# Mutating a minibinder against a caspase recruitment domain protein

The target is caspase recruitment domain-containing protein 18-like, from Percomorphaceae.

Target sequence: MAEATLDKIRRDFVERSSKELINQLLDDLFADRILNEGEKDAILEENKSRVDKARCLLDSVKRKGNEASGKMIEHLQRRDPTLSSQLGL

Starting minibinder: SKKEIVLKKLDELLKKFEKAIKKNPKEAKKELDKELAKFYKVVQETGFPPDKVLKKIFKFEDKLDEIGDDELKDIQKAFAKFVKEVQALQ

Folding the sequences together gives this model.
């Protein structure tokens, strides 16, 4: 299940994802209508460090369910295939 | 070696930033952010202790977010510290 995959990769994703990737994922998930503009802005504005933004992004998507989690994994694999390989995806 | 690849790319980053300062000091931070993203990709791909170098990159990026675009002296000080920290890694 995609939600379980997000749990598995959480630590390494948070520790390794770039600011560029986080912003790309936020934009992709907004375009998918998985996140609305307010949610995207909240992730960016309420979390000052890169680590906190990454945590909030992943946890927010996981809370939205398995389909949302699967879309995030698809975008992650497309945007950063090297990190995806390092995460076991 | 993978360490040599990272250090060579670090030297390229340093030269690009120095060039950006001379060309347009007001845009130097923006150019540094772009080149730092490229450096991140090299570190990510080499596997030379990527966690240690990634931690230095991310610490430096967080620091840059606290420094205004027009505070070039502070940007240069933070960058010099970052370069020394990466060069010192085993």

All structures here are predicted, and every verdict on binding is computed from their interfaces rather than measured.

## 1. A37K and Y40E

This double mutant ranks far lower than the starting design. Both positions are on binder helix 2, where A37 only grazes target E20, while Y40 rests against target S18 and hydrogen-bonds to the R16 backbone. The mutant cannot be placed reliably on the target. Losing the ring is a plausible cause, but the added lysine could also contribute.

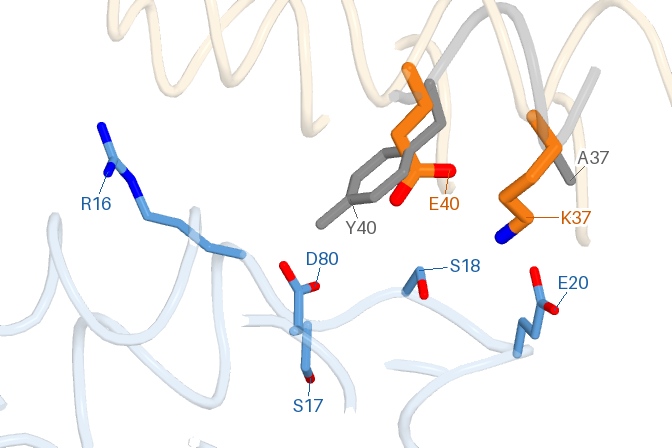
Y40E and A37K near target R16, S18 and E20, with old side chains gray, new ones orange and target residues blue. In every panel, a dashed line is a polar contact in that particular model; the text goes by what most predictions agree on, which may be fewer bonds.

## 2. L54A and D62V

Together, L54A and D62V are predicted to weaken binding severely. On helix 3, L54 lies against target R16, and D62 brushes target S49 and R50. Alanine shortens a hydrophobic contact and valine removes a polar group, but with no dependable model of the complex, we cannot say which matters.

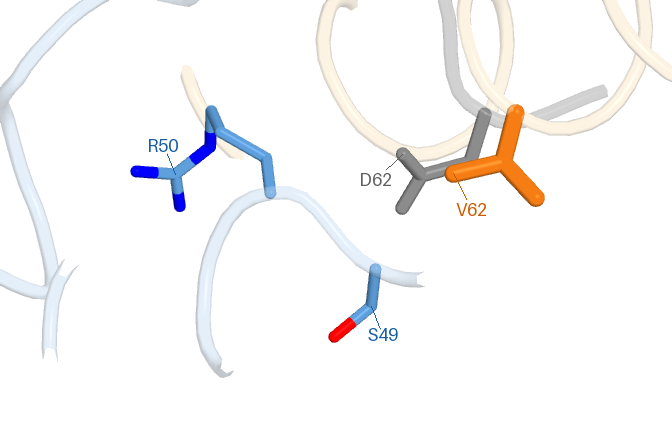
D62V laid onto the earlier design's pose, beside target S49 and R50.

## 3. Q44H

With Q44H, the modelled interface deteriorates. The helix 2 glutamine hydrogen-bonds to target D80, leans on T82 and makes a backbone hydrogen bond to Q86. Histidine keeps the D80 and T82 contacts and adds target L83, but the Q86 bond goes. The rigid ring may fit less comfortably than a flexible amide.

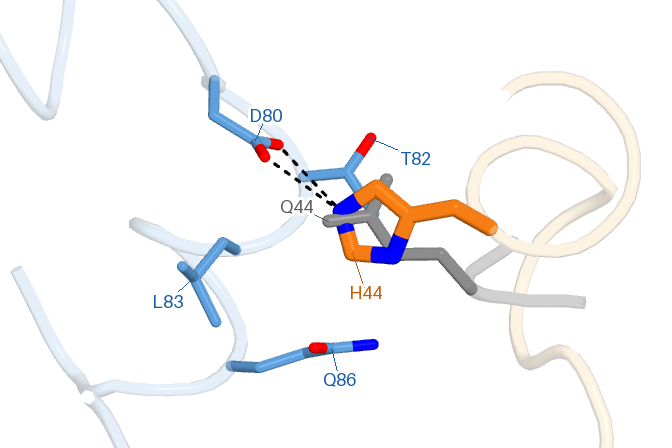
Q44H among target D80, T82, L83 and Q86.

## 4. F58Y and D65S

Predicted binding is much weaker with F58Y and D65S. In the starting design, F58 on helix 3 sits against target R16, S18 and R50, and D65 forms a salt bridge with target K19. Tyrosine adds a hydroxyl, while serine gives up the charge needed for that bridge. The mutant's placement is uncertain, and the two effects cannot be separated.

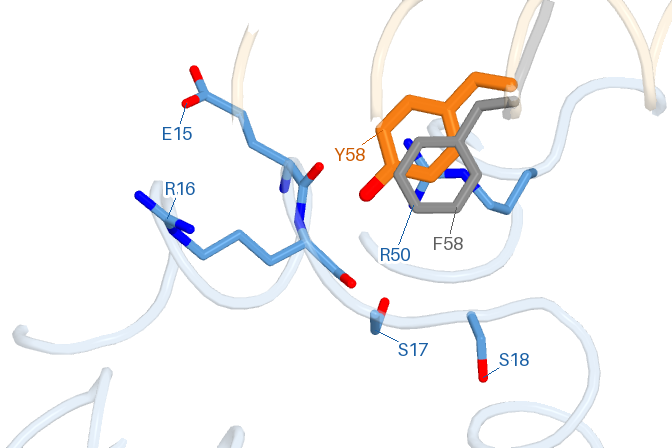
F58Y laid onto the earlier design's pose, near target R16, S18 and R50.

## 5. E45I

E45I ranks higher and becomes the current lead. This helix 2 position makes only glancing contact with target T82, before and after, so the contacts do not explain the gain. Removing a negative charge in the neighborhood of target D80 might help, but that is conjecture.

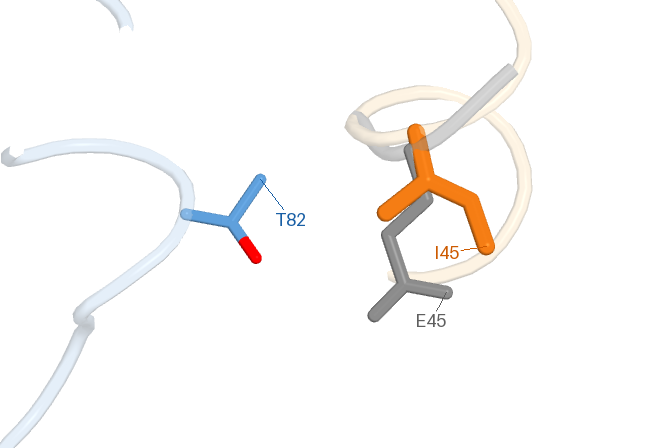
E45I beside target T82.

## 6. Q44E

Q44E is predicted to impair binding sharply relative to the current lead. The side chain keeps its shape and still touches target T82, but an amide that can donate a hydrogen bond to target D80 becomes a carboxylate close to a like charge. Repulsion is the natural inference. The bond to target Q86 also disappears, and on helix 3, binder D62 loses its contact with target S49 and its hydrogen bond to the R50 backbone.

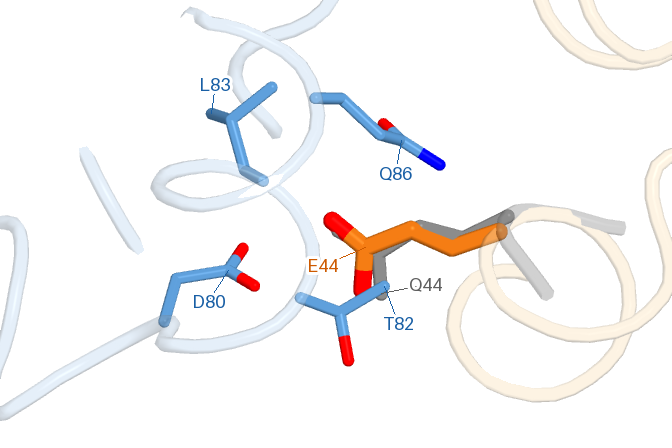
Q44E near target D80, T82 and Q86.

## 7. Q44E and F58Y

Combining Q44E with F58Y also ranks far below the current lead. The mutations alter the glutamine bonded to target D80 and the ring lying across target R16, S17, S18 and R50, and no trustworthy arrangement emerges. Since Q44E is very damaging alone, we learn little about tyrosine except that it does not rescue this mutant.

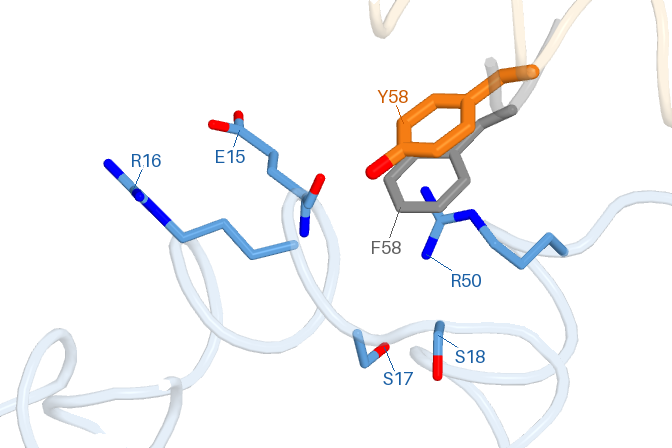
F58Y laid onto the earlier design's pose, against target R16, S17, S18 and R50.

## 8. E61N

Predicted binding is weaker with E61N. In the current lead, E61 on helix 3 just reaches target K19, whereas the shorter, neutral asparagine has no consistent partner. Even a loosely placed carboxylate probably offers useful attraction to that lysine.

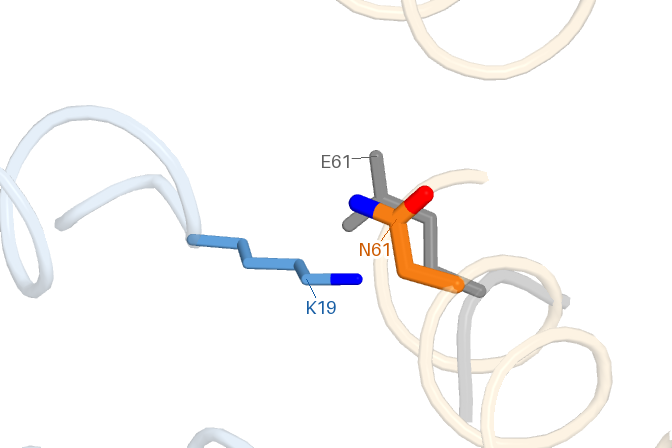
E61N near target K19.

## 9. K41A

The modelled interface deteriorates markedly with K41A. This helix 2 lysine, salt-bridged to target D80 in the starting design, only skims target E20 and D80 in the current lead. Alanine engages neither. The penalty is large for such light contacts, suggesting that a positive charge near these acids matters even without a fixed pairing.

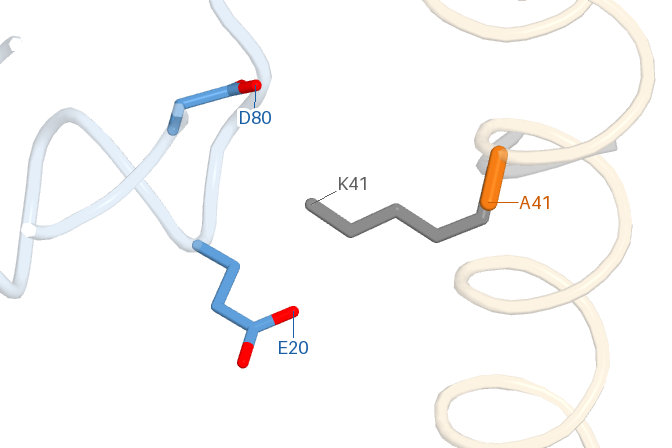
K41A with target E20 and D80.

## 10. Y40Q

Y40Q ranks far lower than the current lead. Tyrosine covers target S18 and hydrogen-bonds to the R16 backbone, while the glutamine mutant finds no convincing position on the target. This time the change at 40 is isolated. Glutamine can form hydrogen bonds too, so the tyrosine's reach and flat ring seem to count.

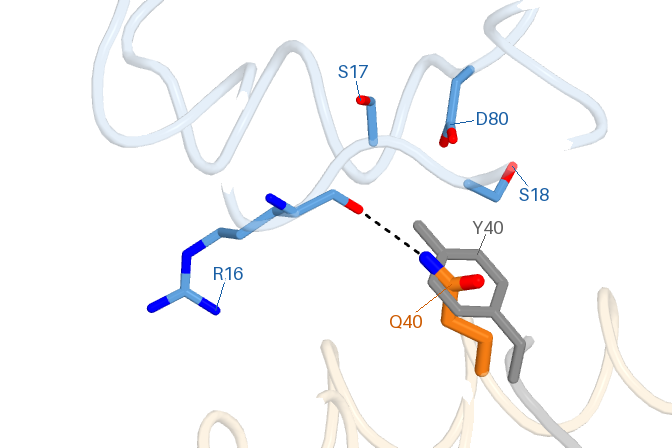
Y40Q near target R16, S17 and S18.

## 11. K41D

Reversing the charge with K41D is predicted to weaken binding greatly. The lysine's light contacts with target E20 and D80 vanish, and aspartate makes no lasting replacement. Like the alanine result, this suggests that the acidic patch favors a long, positive side chain.

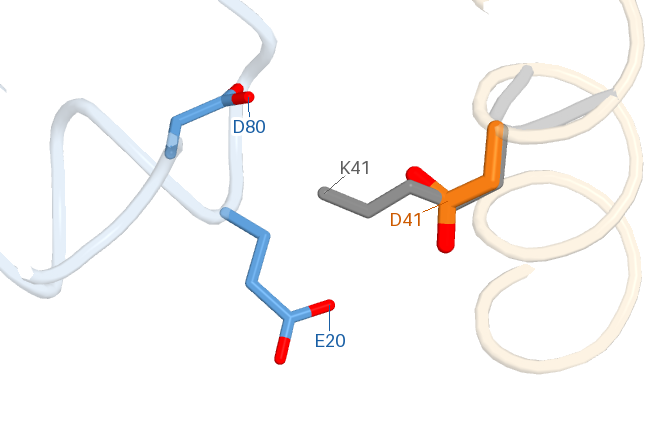
K41D with target E20 and D80.

## 12. Y40H and Q44K

Predicted binding falls steeply with Y40H and Q44K, and the complex cannot be modelled reliably. Histidine offers a smaller ring where Y40 meets target R16 and S18. Lysine might seem a good partner for target D80, but it replaces an amide already bonded there. Either mutation, or both, could be responsible.

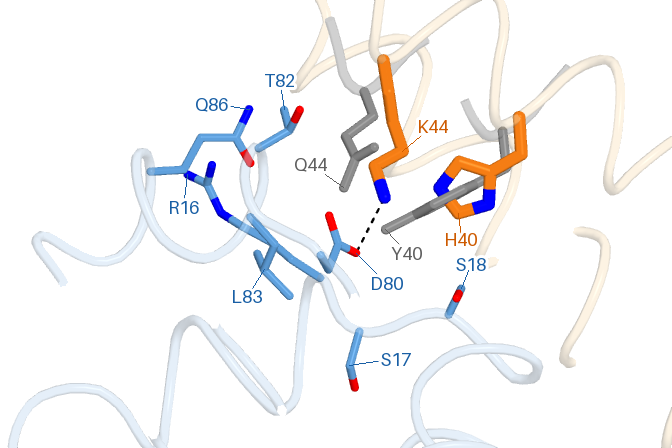
Y40H and Q44K with target R16, S18, D80 and T82.

## 13. Q44Y

Q44Y ranks far lower. A large aromatic group replaces the glutamine that meets target D80, T82 and Q86, leaving the binder's position unresolved. Taken with the histidine mutant, this suggests that the site accommodates rings poorly.

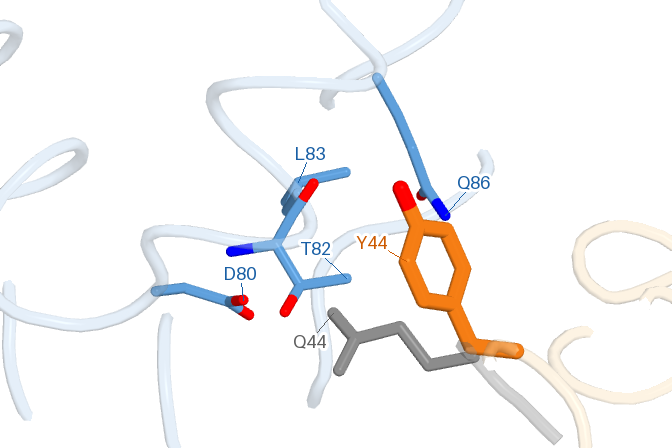
Q44Y laid onto the earlier design's pose, near target D80, T82 and Q86.

## 14. D51V and F58Y

With D51V and F58Y, the modelled interface improves greatly, and this mutant becomes the current lead, retaining E45I. On helix 3, V51 trades the aspartate's salt bridge with target R16 for a nonpolar contact with the same residue. Y58 keeps the ring's contacts with target R16, S17, S18 and R50, and adds hydrogen bonds to the R16 and S18 backbone. Exposed main chain is a natural partner for a tyrosine hydroxyl.

The binder also shifts. Its Y40 loses the bond to target R16 and gains contact with E20, while its K41 settles against E20 in a salt bridge. Its Q44 gives up the D80 hydrogen bond and its snug fit against T82, now bonding to target Q24 and, through the backbone, to T82.

Neither mutation is tested alone, so the credit belongs to the pair. The earlier F58Y mutants may have been held back by their companion mutations, or tyrosine may need V51.

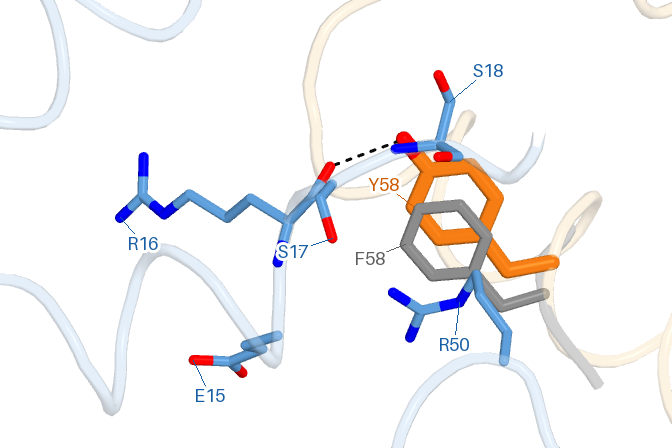
F58Y against target R16, S17, S18 and R50.

## 15. Y58Q

Y58Q is predicted to impair binding severely compared with the new lead. Y58 both bonds to the target backbone at R16 and S18 and spreads across R16, S17, S18 and R50. The glutamine mutant has no well-defined placement. Since phenylalanine supports a complex in earlier leads, the aromatic surface is probably the main loss.

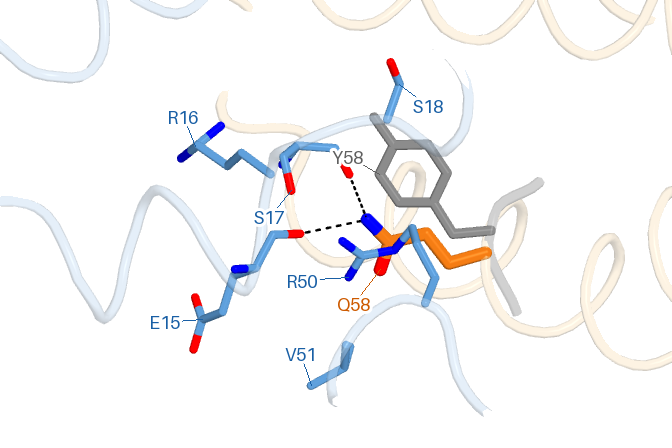
Y58Q near target R16, S17, S18 and R50.

## 16. Y40F and Q44S

The Y40F and Q44S mutant ranks far below the current lead. Y40 now lies against target S18 and E20, while Q44 bonds to target Q24, touches D80 and makes backbone bonds with T82. Phenylalanine drops the hydroxyl, and serine is probably too short to reach Q24. The predicted complex is unreliable, and neither change can be blamed individually.

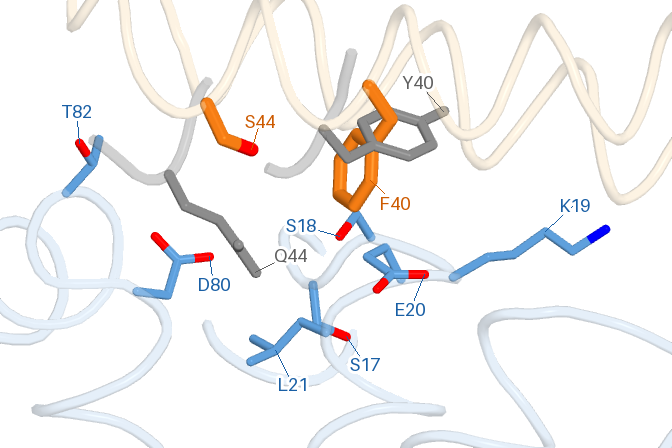
Y40F and Q44S laid onto the earlier design's pose, near target S18, E20, D80 and T82.

## 17. K41N

K41N makes predicted binding much weaker. In the current lead, lysine runs alongside target E20 and forms a salt bridge with it. Asparagine lacks both the length and the charge, which plausibly explains why the mutant has no dependable pose and agrees with the alanine and aspartate results.

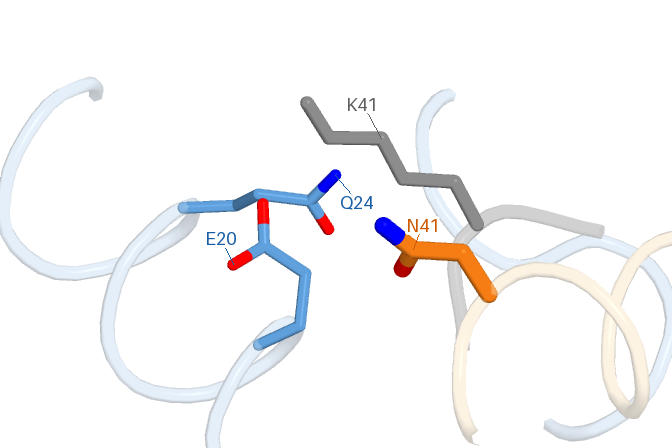
K41N laid onto the earlier design's pose, near target E20 and Q24.

## 18. Y40K and K55R

The modelled interface deteriorates badly with Y40K and K55R, leaving the binder's placement in doubt. Lysine removes the ring lying on target S18 and E20. On helix 3, arginine could in principle preserve K55's salt bridge with target E15. Y40Q makes position 40 the likelier culprit, although K55R is never tested alone.

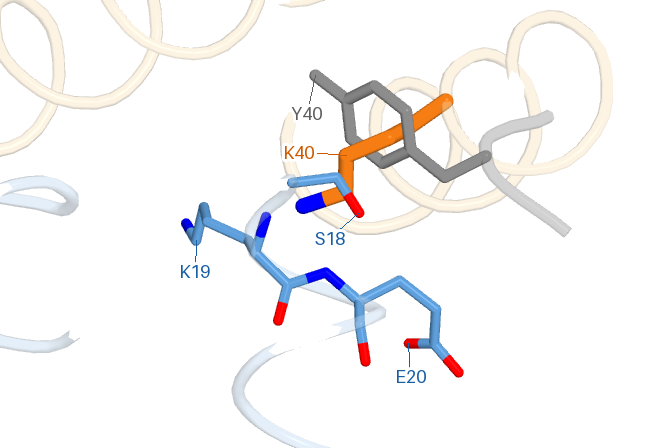
Y40K laid onto the earlier design's pose, near target S18, K19 and E20.

## 19. V43P

V43P ranks far lower and yields no credible complex. V43 hydrogen-bonds to target T82 through its backbone. Proline lacks an amide hydrogen and tends to distort helices, so it probably disturbs the part of helix 2 that presents both this bond and binder Q44.

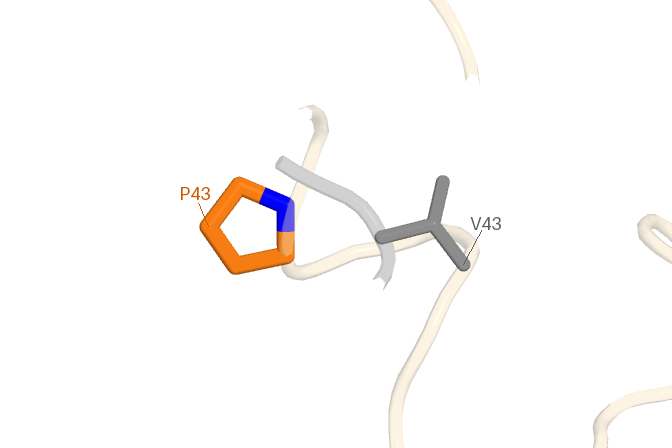
V43P laid onto the earlier design's pose, with no target residue close enough to be drawn.

## What this target wants from a binder

The best design is mutant 14, carrying E45I, D51V and F58Y. It ranks far higher than the starting design, and its interface is predicted with confidence.

Final sequence: SKKEIVLKKLDELLKKFEKAIKKNPKEAKKELDKELAKFYKVVQITGFPPVKVLKKIYKFEDKLDEIGDDELKDIQKAFAKFVKEVQALQ

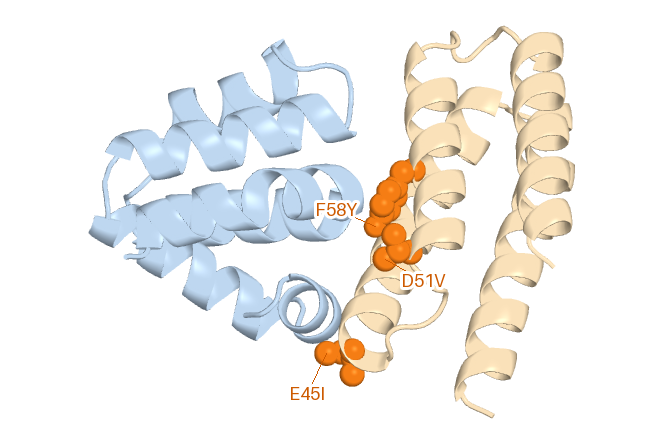
The final complex, with the target pale blue, the binder pale orange and side chains that differ from the start as orange spheres.

The predictions favor two aromatic binder residues around the target's R16 to E20 stretch. Y58 covers the S17–S18 loop and bonds to nearby backbone, in combination with a small hydrophobic V51 against target R16. Y40 lies on target S18 and E20, and every mutant replacing it ranks far lower.

Around these rings, the models favor complementary charges. The best evidence is for a long, positive K41 near target E20, followed by an acidic E61 near K19. Binder K55 and D65 pair with target E15 and K19, and D62 meets S49 and R50, though none of the three is tested alone.

Toward the end of helix 2, the preference is for a neutral, flexible Q44 between target Q24 and D80, with I45 against target P81. The backbone of binder residues 43, 44 and 47 hydrogen-bonds to target T82.

The predictions argue against losing either ring, removing the charge at 41 or 61, putting an acid or a ring at 44, and introducing proline at 43. They also leave room to give up a salt bridge, as at 51, when the combined changes are predicted to fit the target better.